User: The surface to cover is a mostly helical face of the helix-turn-helix domain-containing protein from Pseudomonadota. It is rich in arginine, has an exposed tryptophan and a glutamate amid the positive charge, and is flanked by strand residues that are also largely basic. The binder is a 93-residue minibinder. The two sequences are:

Target: MSVTHLNQVELAARWKISPRTLERWRWTGEGPAFIKIGGRVVYRLEDVEAYEANRHCSSTSDKPAVKLA

Starting binder: SNDVVVDLKITPTVGKDTIRLDFLFEPVHEGRPLIIRETVTASKSSFEEFKRKIQALMLSVIDQIYDKFGDNINLDIDMDKVLNALNEIEKQL

Backbone model:
């Protein structure tokens, strides 16, 4: 079976951050795009990978290539 | 499971000069409930301030739930319910 969606805990484990951080990011408008299904939040692997691709940095002062609202 | 279901009730009130949302959050995890009652108010002329207060409240509520049940949970608070309540108040302005 291939993984196409991750829940909050799974994504947090992938990124080695707290699930709380992902929850806060959804409410502040940060982080990858997500889907709400029946009151649940899931992340498509595609959107996670797009976010990762836009977050490459070569130094601490380097800004990722992401759009800002 | 690690899923935390949050029973959320929101009561909007539009008064003469003020707007108000009353929140009741009742998450339950492993048969253990938590009850959070919060109220946010602002002047009718300060809808942007009202929205900022609600965002601050939601971040505080998130922290309270994770503090109670631990960080290893699948929490989702019904954002659409909050946004719908805001929209209903905005329509009355």
């Amino acid at each position: 079976m291939s993984v196409t969606h991750l829940n909050q805990v799974e994504l947090a484990a992938r990124w080695k951050i707290s699930p709380r951080t992902l929850e806060r990011w959804r409410w502040t408008g940060e982080g990858p795009a997500f889907i709400k299904i029946g009151g649940r939040v899931v992340y498509r692997l595609e959107d996670v990978e797009a976010y990762e691709a836009n977050r490459h940095c070569s130094s601490t002062s380097d800004k990722p290539a992401v759009k800002l609202a | 499971s690690n899923d935390v279901v949050v029973d959320l009730k929101i009561t909007p009130t539009v008064g003469k000069d003020t707007i108000r949302l009353d929140f009741l959050f009742e998450p339950v995890h492993e048969g253990r409930p938590l009850i959070i009652r919060e109220t946010v108010t602002a002047s009718k002329s300060s809808f942007e301030e009202f929205k900022r207060k609600i965002q601050a409240l939601m971040l505080s509520v998130i922290d309270q739930i994770y503090d109670k049940f631990g960080d290893n949970i699948n929490l989702d608070i019904d954002m659409d319910k909050v946004l719908n309540a805001l929209n209903e108040i905005e329509k009355q302005l």

How does the binder sit there?

Reply: Everything said here about structure and binding comes from computed predictions, not measurements. In the starting model, the binder's first long helix crosses the target's helices. Its Q55, M58, L59 and I62 lie near target W27, R24, T28 and E23, while D63, Y66 and D67 reach R20 and its neighbours. The loop after that helix, roughly 71 to 77, follows target residues from N7 to E23, and M79, D80 and V82 on the second helix meet W27 and K36.

User: What's the verdict on D63R with D76H?

Reply: Binder D63 forms salt bridges with target R20 and R24. Binder D76, in the loop, packs against G39, R40 and V41 but has a like charge, E23, close by. The predicted verdict is unfavourable, with much weaker binding, so the starting design remains the baseline. The model finds no reliable placement for either new side chain. A likely reason is charge: R63 would face two arginines. The swaps came together, so their shares can't be separated.

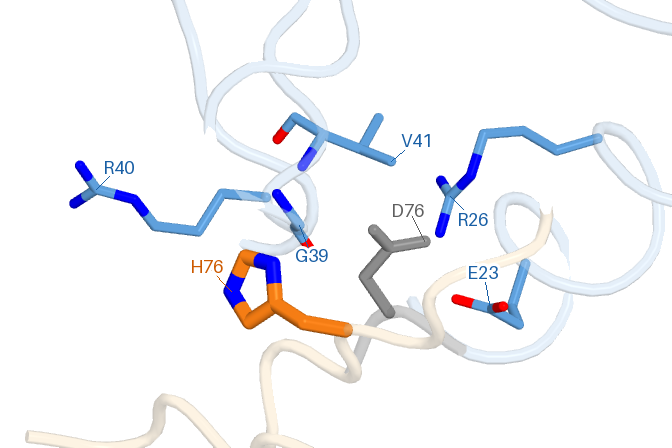
Close-up of the binder's D76H swap, laid onto the earlier design's pose, with the old side chain gray, the new one orange and target residues E23, R26, G39, R40 and V41 blue. Dashes in these pictures mark polar contacts in a single prediction; the text goes by what most predictions agree on, which may be fewer bonds.

User: With respect to the target, is the E30K and N72G variant predicted to be an improvement on the baseline?

Reply: Neither old residue does much at the interface. E30 sits in a loop away from the target, and N72 only grazes target V9. Yes, an improvement is predicted, and this variant becomes the baseline. K30 and G72 make no lasting contact themselves. Nearby, though, binder N74 and the backbone of L75 now hydrogen-bond to target Q8, and D76 gains a salt bridge with R26, while Y66 and L75 lose their packing on E23. Glycine's small size may let the loop settle differently, but the pair can't be untangled.

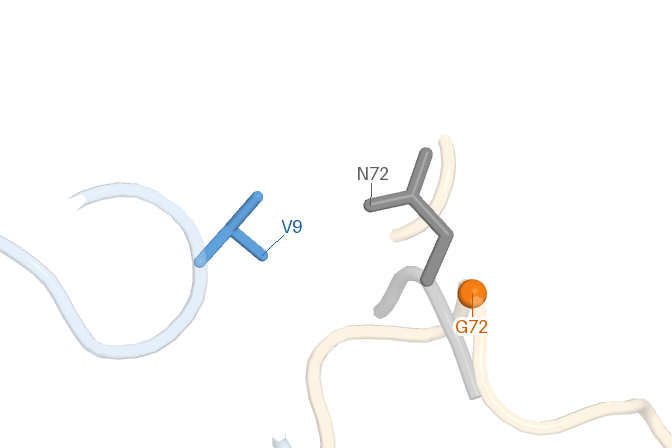
Close-up of the binder's N72G swap, with target residue V9.

User: What would you expect E26N with L75A to do to the strength of binding, if anything?

Reply: E26 lies on the binder's second strand, clear of the target. L75 is in the contact loop, where its backbone hydrogen-bonds to target Q8. The pair probably strengthens binding, by prediction, and is carried forward. N26 still touches nothing, and A75 keeps the same backbone bond. That bond doesn't depend on leucine's side chain, which may be why the smaller alanine is tolerated. The contacts don't show where the gain comes from.

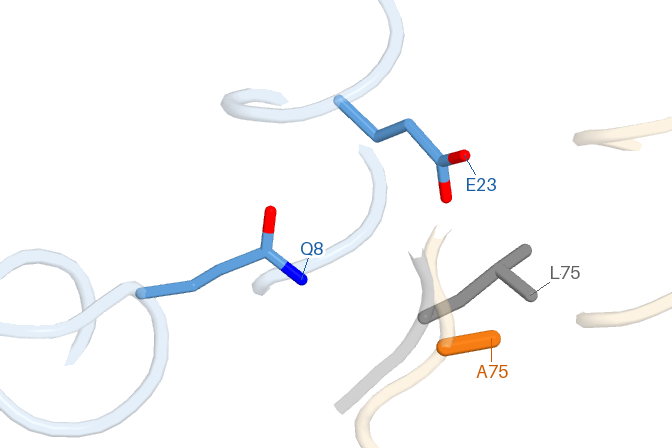
Close-up of the binder's L75A swap, with target residues Q8 and E23.

User: Does D71N, together with I77L, disrupt the binder's association with the target?

Reply: D71 hydrogen-bonds to target S18 and forms a salt bridge with R20. I77 packs against W27, and its backbone bonds to E23. Yes, association is predicted to be badly disrupted, and the baseline stands. The whole pose shifts, leaving neither N71 nor L77 in steady contact. Asparagine is uncharged, so it can't replace the salt bridge to R20, which is a probable part of the loss. What the leucine contributes is unclear.

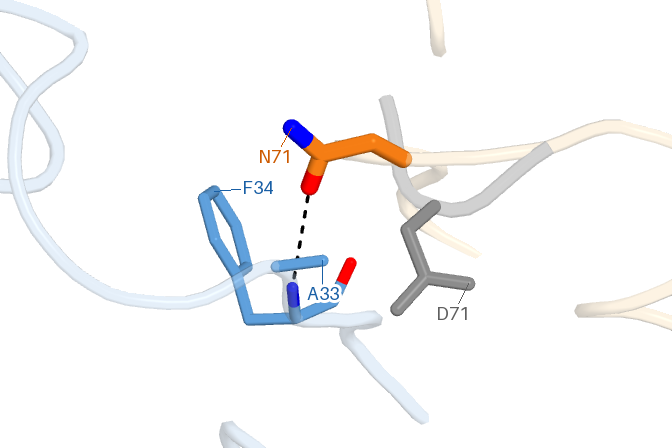
Close-up of the binder's D71N swap, with the old binder laid onto the new pose and target residues A33 and F34.

User: True or false: with D63E and D76K, the binder no longer binds the target as well as the baseline.

Reply: D63 holds R20 and R24 through salt bridges. D76 now pairs with R26, though E23 is still near. True, by prediction: it binds far less well, and the variant is dropped. Neither E63 nor K76 is placed reliably. K76 reverses the charge that met R26, a likely source of trouble. E63 keeps its charge but is longer, and its part in the result can't be isolated.

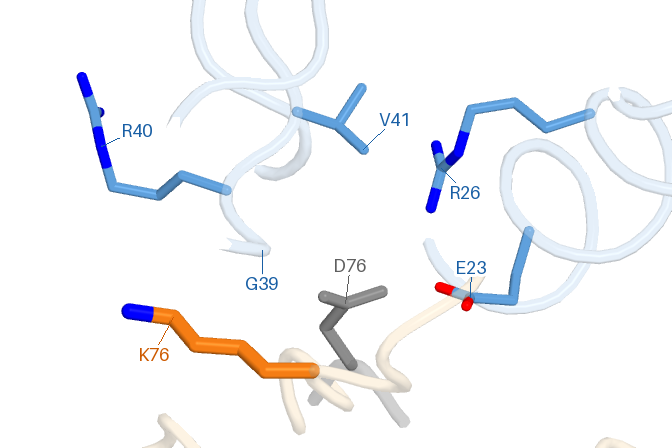
Close-up of the binder's D76K swap, with target residues E23, R26, G39, R40 and V41.

User: Classify the Q55K and V82I variant as affinity-enhancing, affinity-reducing or neutral toward the target.

Reply: Q55 hydrogen-bonds to the backbone of target W27, and V82, on the second helix, packs against the same tryptophan. The variant is predicted to be neutral, so the baseline is kept. K55 and I82 both rest against W27. Elsewhere D80 gains a salt bridge with K36, while I62 loses its hold on W27 and two loop backbone bonds vanish. The tryptophan stays covered by both new side chains, which may be why little changes overall.

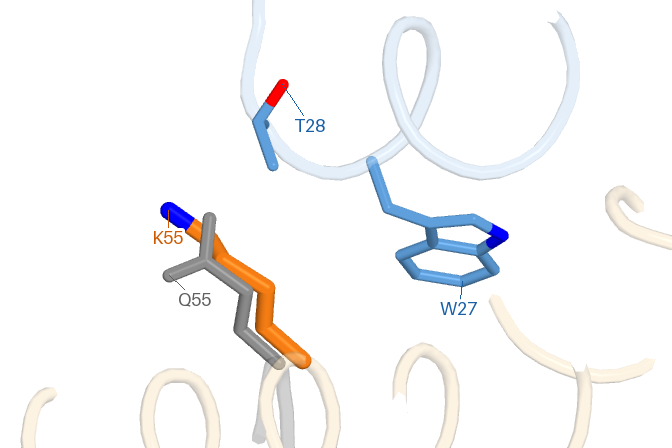
Close-up of the binder's Q55K swap, with target residues W27 and T28.

User: What's the verdict on Y66W with D76M?

Reply: Y66 packs against target P19 and R20 from the first helix, and D76 forms its salt bridge with R26 beside E23. The prediction is unfavourable, with much weaker binding, and the baseline is unchanged. Neither new residue gets a dependable position. Methionine has no charge to offer R26, and tryptophan is bulkier than tyrosine. Either could matter, and the pair doesn't say which.

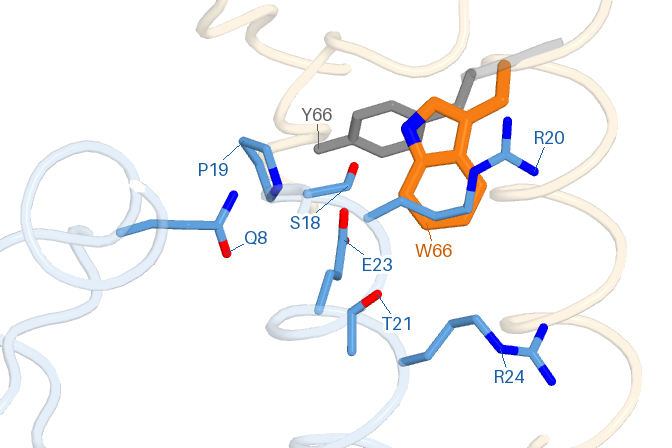
Close-up of the binder's Y66W swap, laid onto the earlier design's pose, with target residues Q8, S18, P19, R20, T21, E23 and R24.

User: Is the H29G variant predicted to be an improvement on the baseline?

Reply: H29 is in a binder loop and has no steady contact with the target. No, it is predicted to be a large step backward, and it isn't adopted. G29 touches nothing either. At a distance, Y66 gains contacts with E23 and the I73 backbone bonds to Q8, but Q55 loses its bond to W27, D71 its bond to S18 and A75 its bond to Q8. These mixed changes don't explain so large a drop.

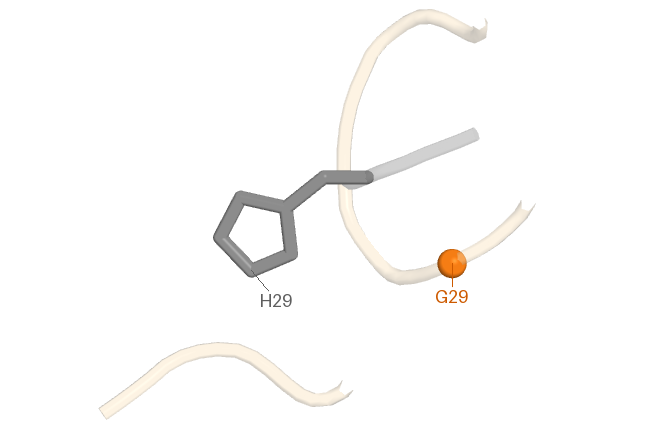
Close-up of the binder's H29G swap, with the old binder laid onto the new pose and no target residue close enough to be drawn.

User: Kindly say what N74L with A75N would do to binding strength, if anything.

Reply: N74 hydrogen-bonds to target Q8 and packs on V9, and the backbone of A75 also bonds to Q8. The pair probably weakens binding severely, according to the prediction, so the baseline holds. The new residues have no trustworthy placement. Leucine can't hydrogen-bond through its side chain, so losing N74's polar link to Q8 is a plausible cause, but N75 may share the blame.

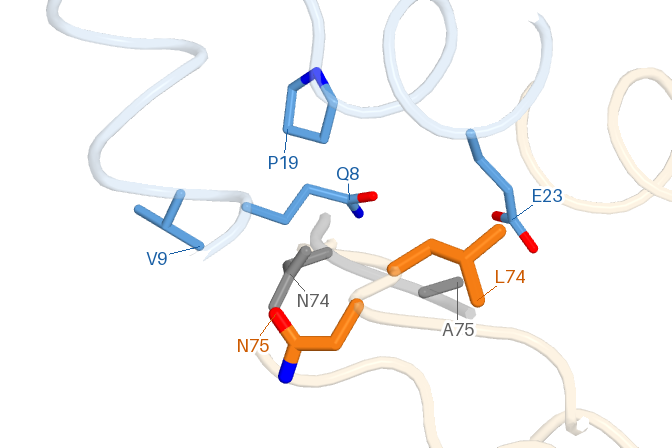
Close-up of the binder's N74L and A75N swaps, laid onto the earlier design's pose, with target residues Q8, V9, P19 and E23.

User: Does I62N with A75R disrupt the association?

Reply: I62 is a greasy contact in the middle of the first helix, packed against E23, R24 and W27. A75 offers its backbone to Q8. Yes, association is predicted to be strongly disrupted, and the variant is set aside. Neither N62 nor R75 is positioned with confidence. Polar asparagine is a poor substitute for isoleucine against W27, and arginine is far larger than alanine. Both are possible causes.

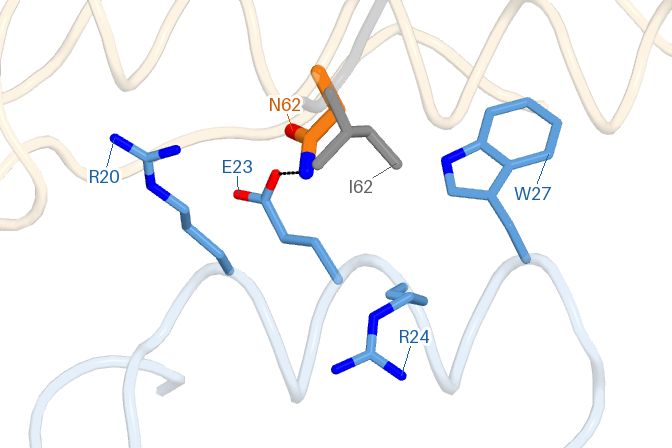
Close-up of the binder's I62N swap, with target residues R20, E23, R24 and W27.

User: True or false: with L59A alone, the binder no longer binds as well as the baseline.

Reply: L59 packs on target R24 and T28, one face of the first helix's contact. True, and the predicted loss is large, so leucine stays. A59 only just reaches R24. I62 also loses R24, although D80 gains a salt bridge with K36. As this swap stands alone, the loss belongs to it: alanine is probably too small to fill leucine's place.

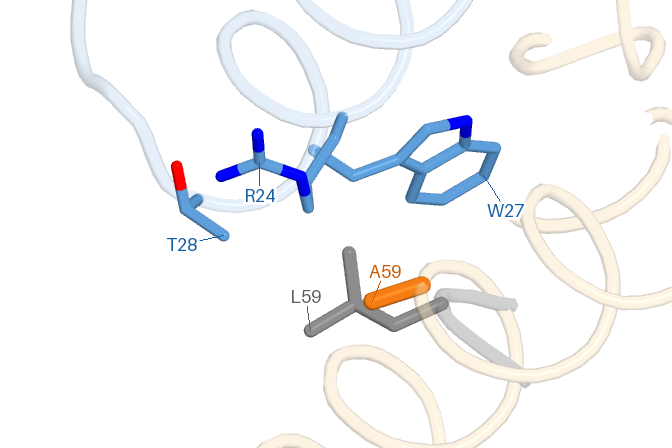
Close-up of the binder's L59A swap, with target residues R24, W27 and T28.

User: How would you classify M79K: affinity-enhancing, affinity-reducing or neutral?

Reply: M79 begins the second helix and packs on target R26, W27 and F34. The swap is predicted to be affinity-enhancing, and it enters the baseline. K79 still lies against W27 and now hydrogen-bonds to the backbone of R26 and W27. Y66 also gains contact with E23, while Q55 loses its bond to W27. Lysine probably helps by joining a polar end to a chain long enough to keep the tryptophan contact.

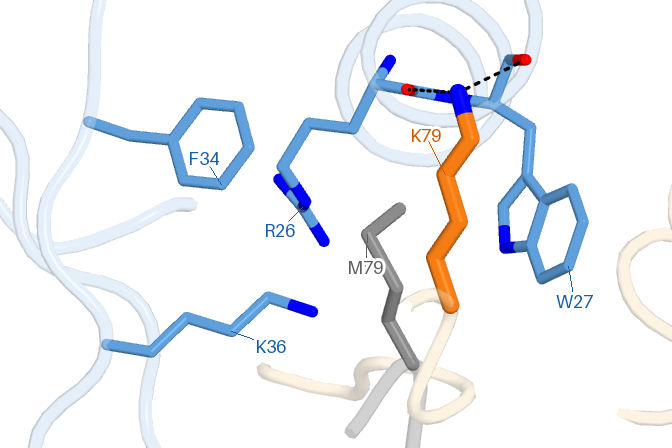
Close-up of the binder's M79K swap, with target residues R26, W27, F34 and K36.

User: What's the verdict on I62V?

Reply: I62 packs against E23, R24 and W27. The prediction is neutral, with binding about unchanged, and the baseline keeps isoleucine. V62 retains only the contact with E23. Valine is smaller but still hydrophobic, which may be why this position accepts it despite the lost contacts.

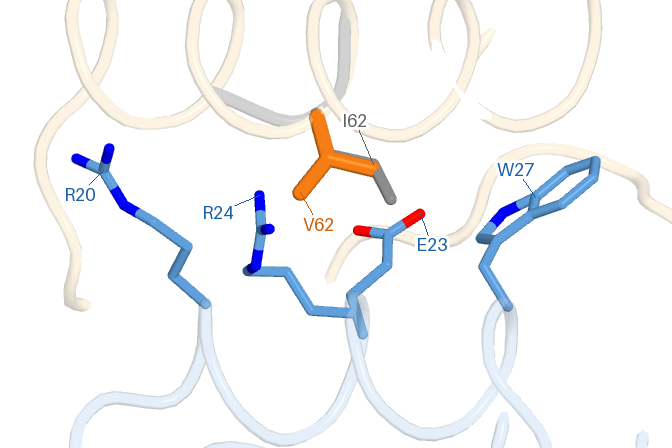
Close-up of the binder's I62V swap, with target residues R20, E23, R24 and W27.

User: Would Y66N with N74Y be a predicted improvement on the baseline?

Reply: Y66 now bonds to Q8 and E23 and packs on P19, R20 and E23. N74 bonds to the backbone of Q8 and V9 and packs on N7 and V9. No, a large step backward is predicted, and the baseline remains. Neither replacement settles reliably. Asparagine lacks tyrosine's aromatic ring, and tyrosine is much bulkier than asparagine, so both sites may suffer.

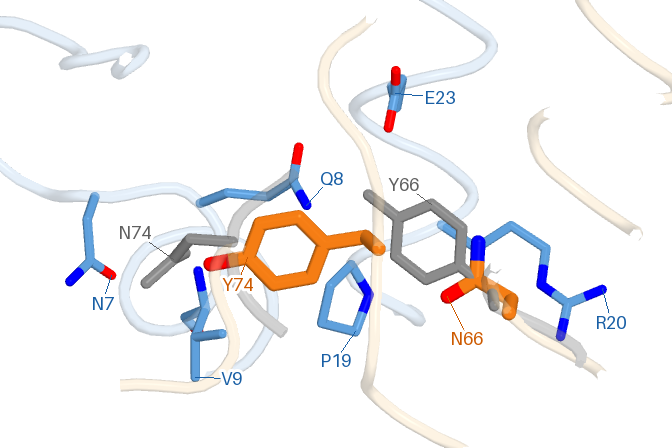
Close-up of the binder's Y66N and N74Y swaps, laid onto the earlier design's pose, with target residues N7, Q8, V9, P19, R20 and E23.

User: What would you expect D3A with D63E to do to binding strength?

Reply: D3, near the binder's start, forms a salt bridge with target R40, and D63 does so with R20 and R24. The pair probably weakens binding a great deal, by prediction, and isn't kept. E63 preserves both of its salt bridges, but A3 touches nothing. The lost charge opposite R40 is the visible deficit, though a cost from the longer E63 can't be excluded.

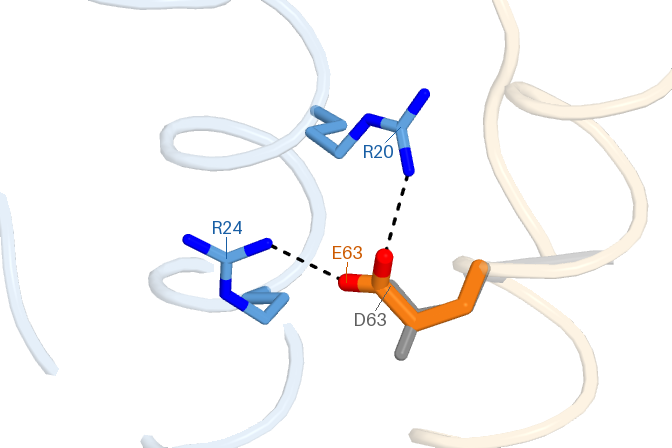
Close-up of the binder's D63E swap, with target residues R20 and R24.

User: Does I73W disrupt the association?

Reply: I73 is a loop residue whose backbone hydrogen-bonds to target Q8. Yes, a large disruption is predicted, and the baseline is retained. W73 packs on E23 instead. D71 loses S18 and R20, and N74 loses its bond to V9's backbone. Tryptophan's bulk probably unsettles the loop and costs more than its new contact brings.

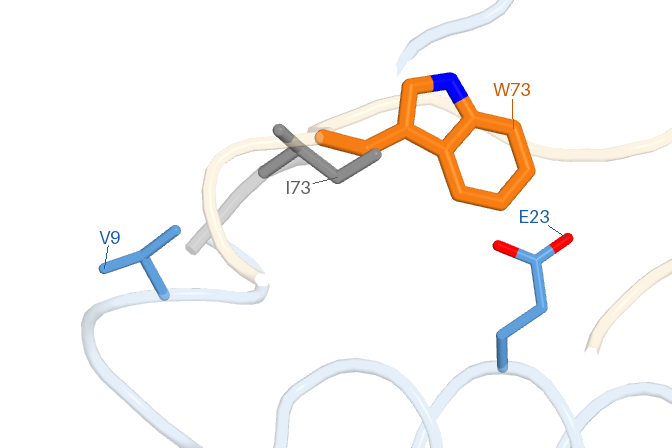
Close-up of the binder's I73W swap, with target residues V9 and E23.

User: True or false: with G15S, the binder no longer binds as well as the baseline.

Reply: G15 lies away from the target. False; it is predicted to bind about as well, and the baseline doesn't change. S15 makes no contact either, though L59's backbone gains a bond to R24. A small swap outside the interface would plausibly matter little.

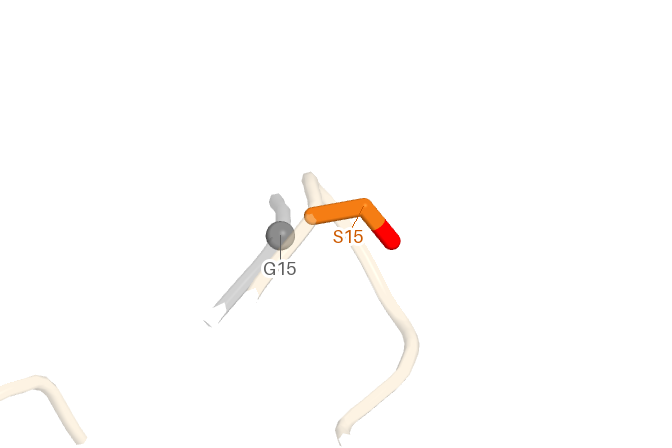
Close-up of the binder's G15S swap, with no target residue close enough to be drawn.

User: Classify D67Y with K79I.

Reply: D67 forms a salt bridge with R20. K79 packs on W27 and bonds to the backbone of R26 and W27. The pair is predicted to be strongly affinity-reducing and is rejected. Y67 has no steady contact, and I79 packs on W27 and target V66 without the hydrogen bonds. D3 also loses R40, and Y66 loses Q8. The lost charge and lost polar end are both likely contributors.

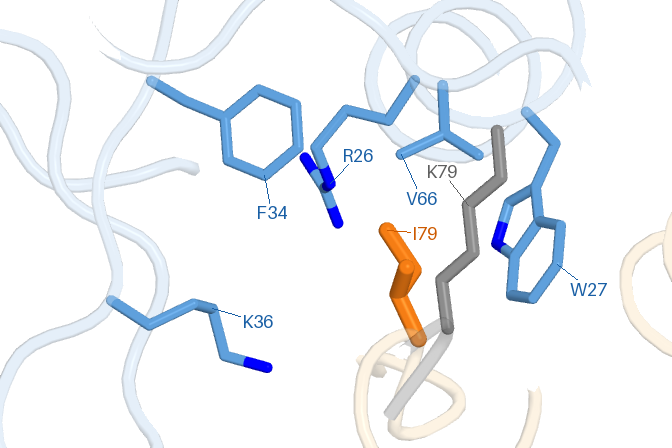
Close-up of the binder's K79I swap, with target residues R26, W27, F34, K36 and V66.

User: What's the verdict on Q55N with D71I?

Reply: Q55 now has only light contact with W27 and T28, while D71 bonds to S18 and pairs with R20. The prediction is unfavourable, with plainly weaker binding, so the baseline stays. N55 gains a hydrogen bond to W27, but I71 merely brushes S18 and P19, and I77 loses W27. Isoleucine can't offer R20 a charge, which probably outweighs N55's new bond.

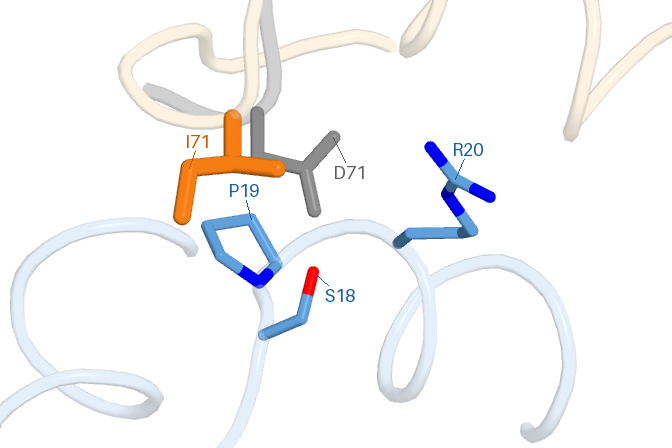
Close-up of the binder's D71I swap, with target residues S18, P19 and R20.

User: Which design is the best overall, then?

Reply: It is the M79K variant, which carries E26N, E30K, N72G, L75A and M79K relative to the start. It is predicted to bind far better than the starting design, with a confidently modelled interface.

Best design: SNDVVVDLKITPTVGKDTIRLDFLFNPVHKGRPLIIRETVTASKSSFEEFKRKIQALMLSVIDQIYDKFGDGINADIDKDKVLNALNEIEKQL

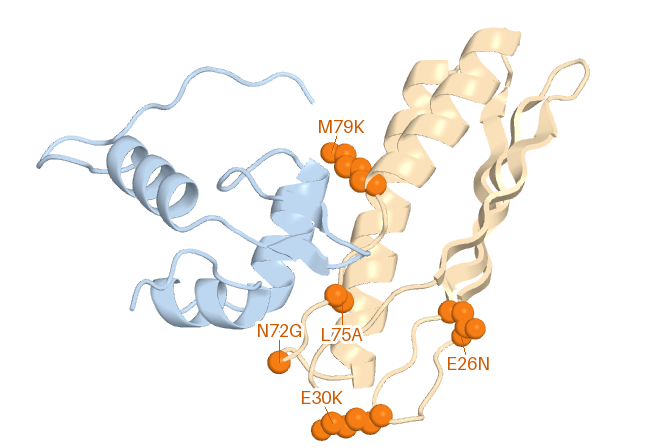
The whole final complex, with the target pale blue, the binder pale orange, and the side chains that differ from the start as orange spheres.

User: What does this target want from a binder?

Reply: The predictions favor acidic side chains facing its arginines: D63, D67 and D71 toward R20, D3 toward R40, and D76 toward R26 and K36. Every variant that altered one of these lost ground, though always alongside another swap. Even glutamate at 63, which can keep the salt bridges, appeared only in losing pairs.

Around W27 and R24, they favor hydrophobic cover. L59 needs its size, as the alanine swap shows on its own. Position 62 accepts valine as well as isoleucine, while asparagine there appeared only in a losing pair. At 79, lysine is favored for combining contact with W27 and backbone hydrogen bonds.

Near Q8, V9 and P19, they favor keeping Y66 and N74, whose replacements all failed in pairs. In the same loop, I73 should not become tryptophan, and a small alanine suits 75, where asparagine and arginine came only in losing pairs. Avoid putting positive charge opposite the arginines or bulk into this loop. Distance from the target is no guarantee of safety either: H29G is predicted to be costly for reasons the contacts don't reveal.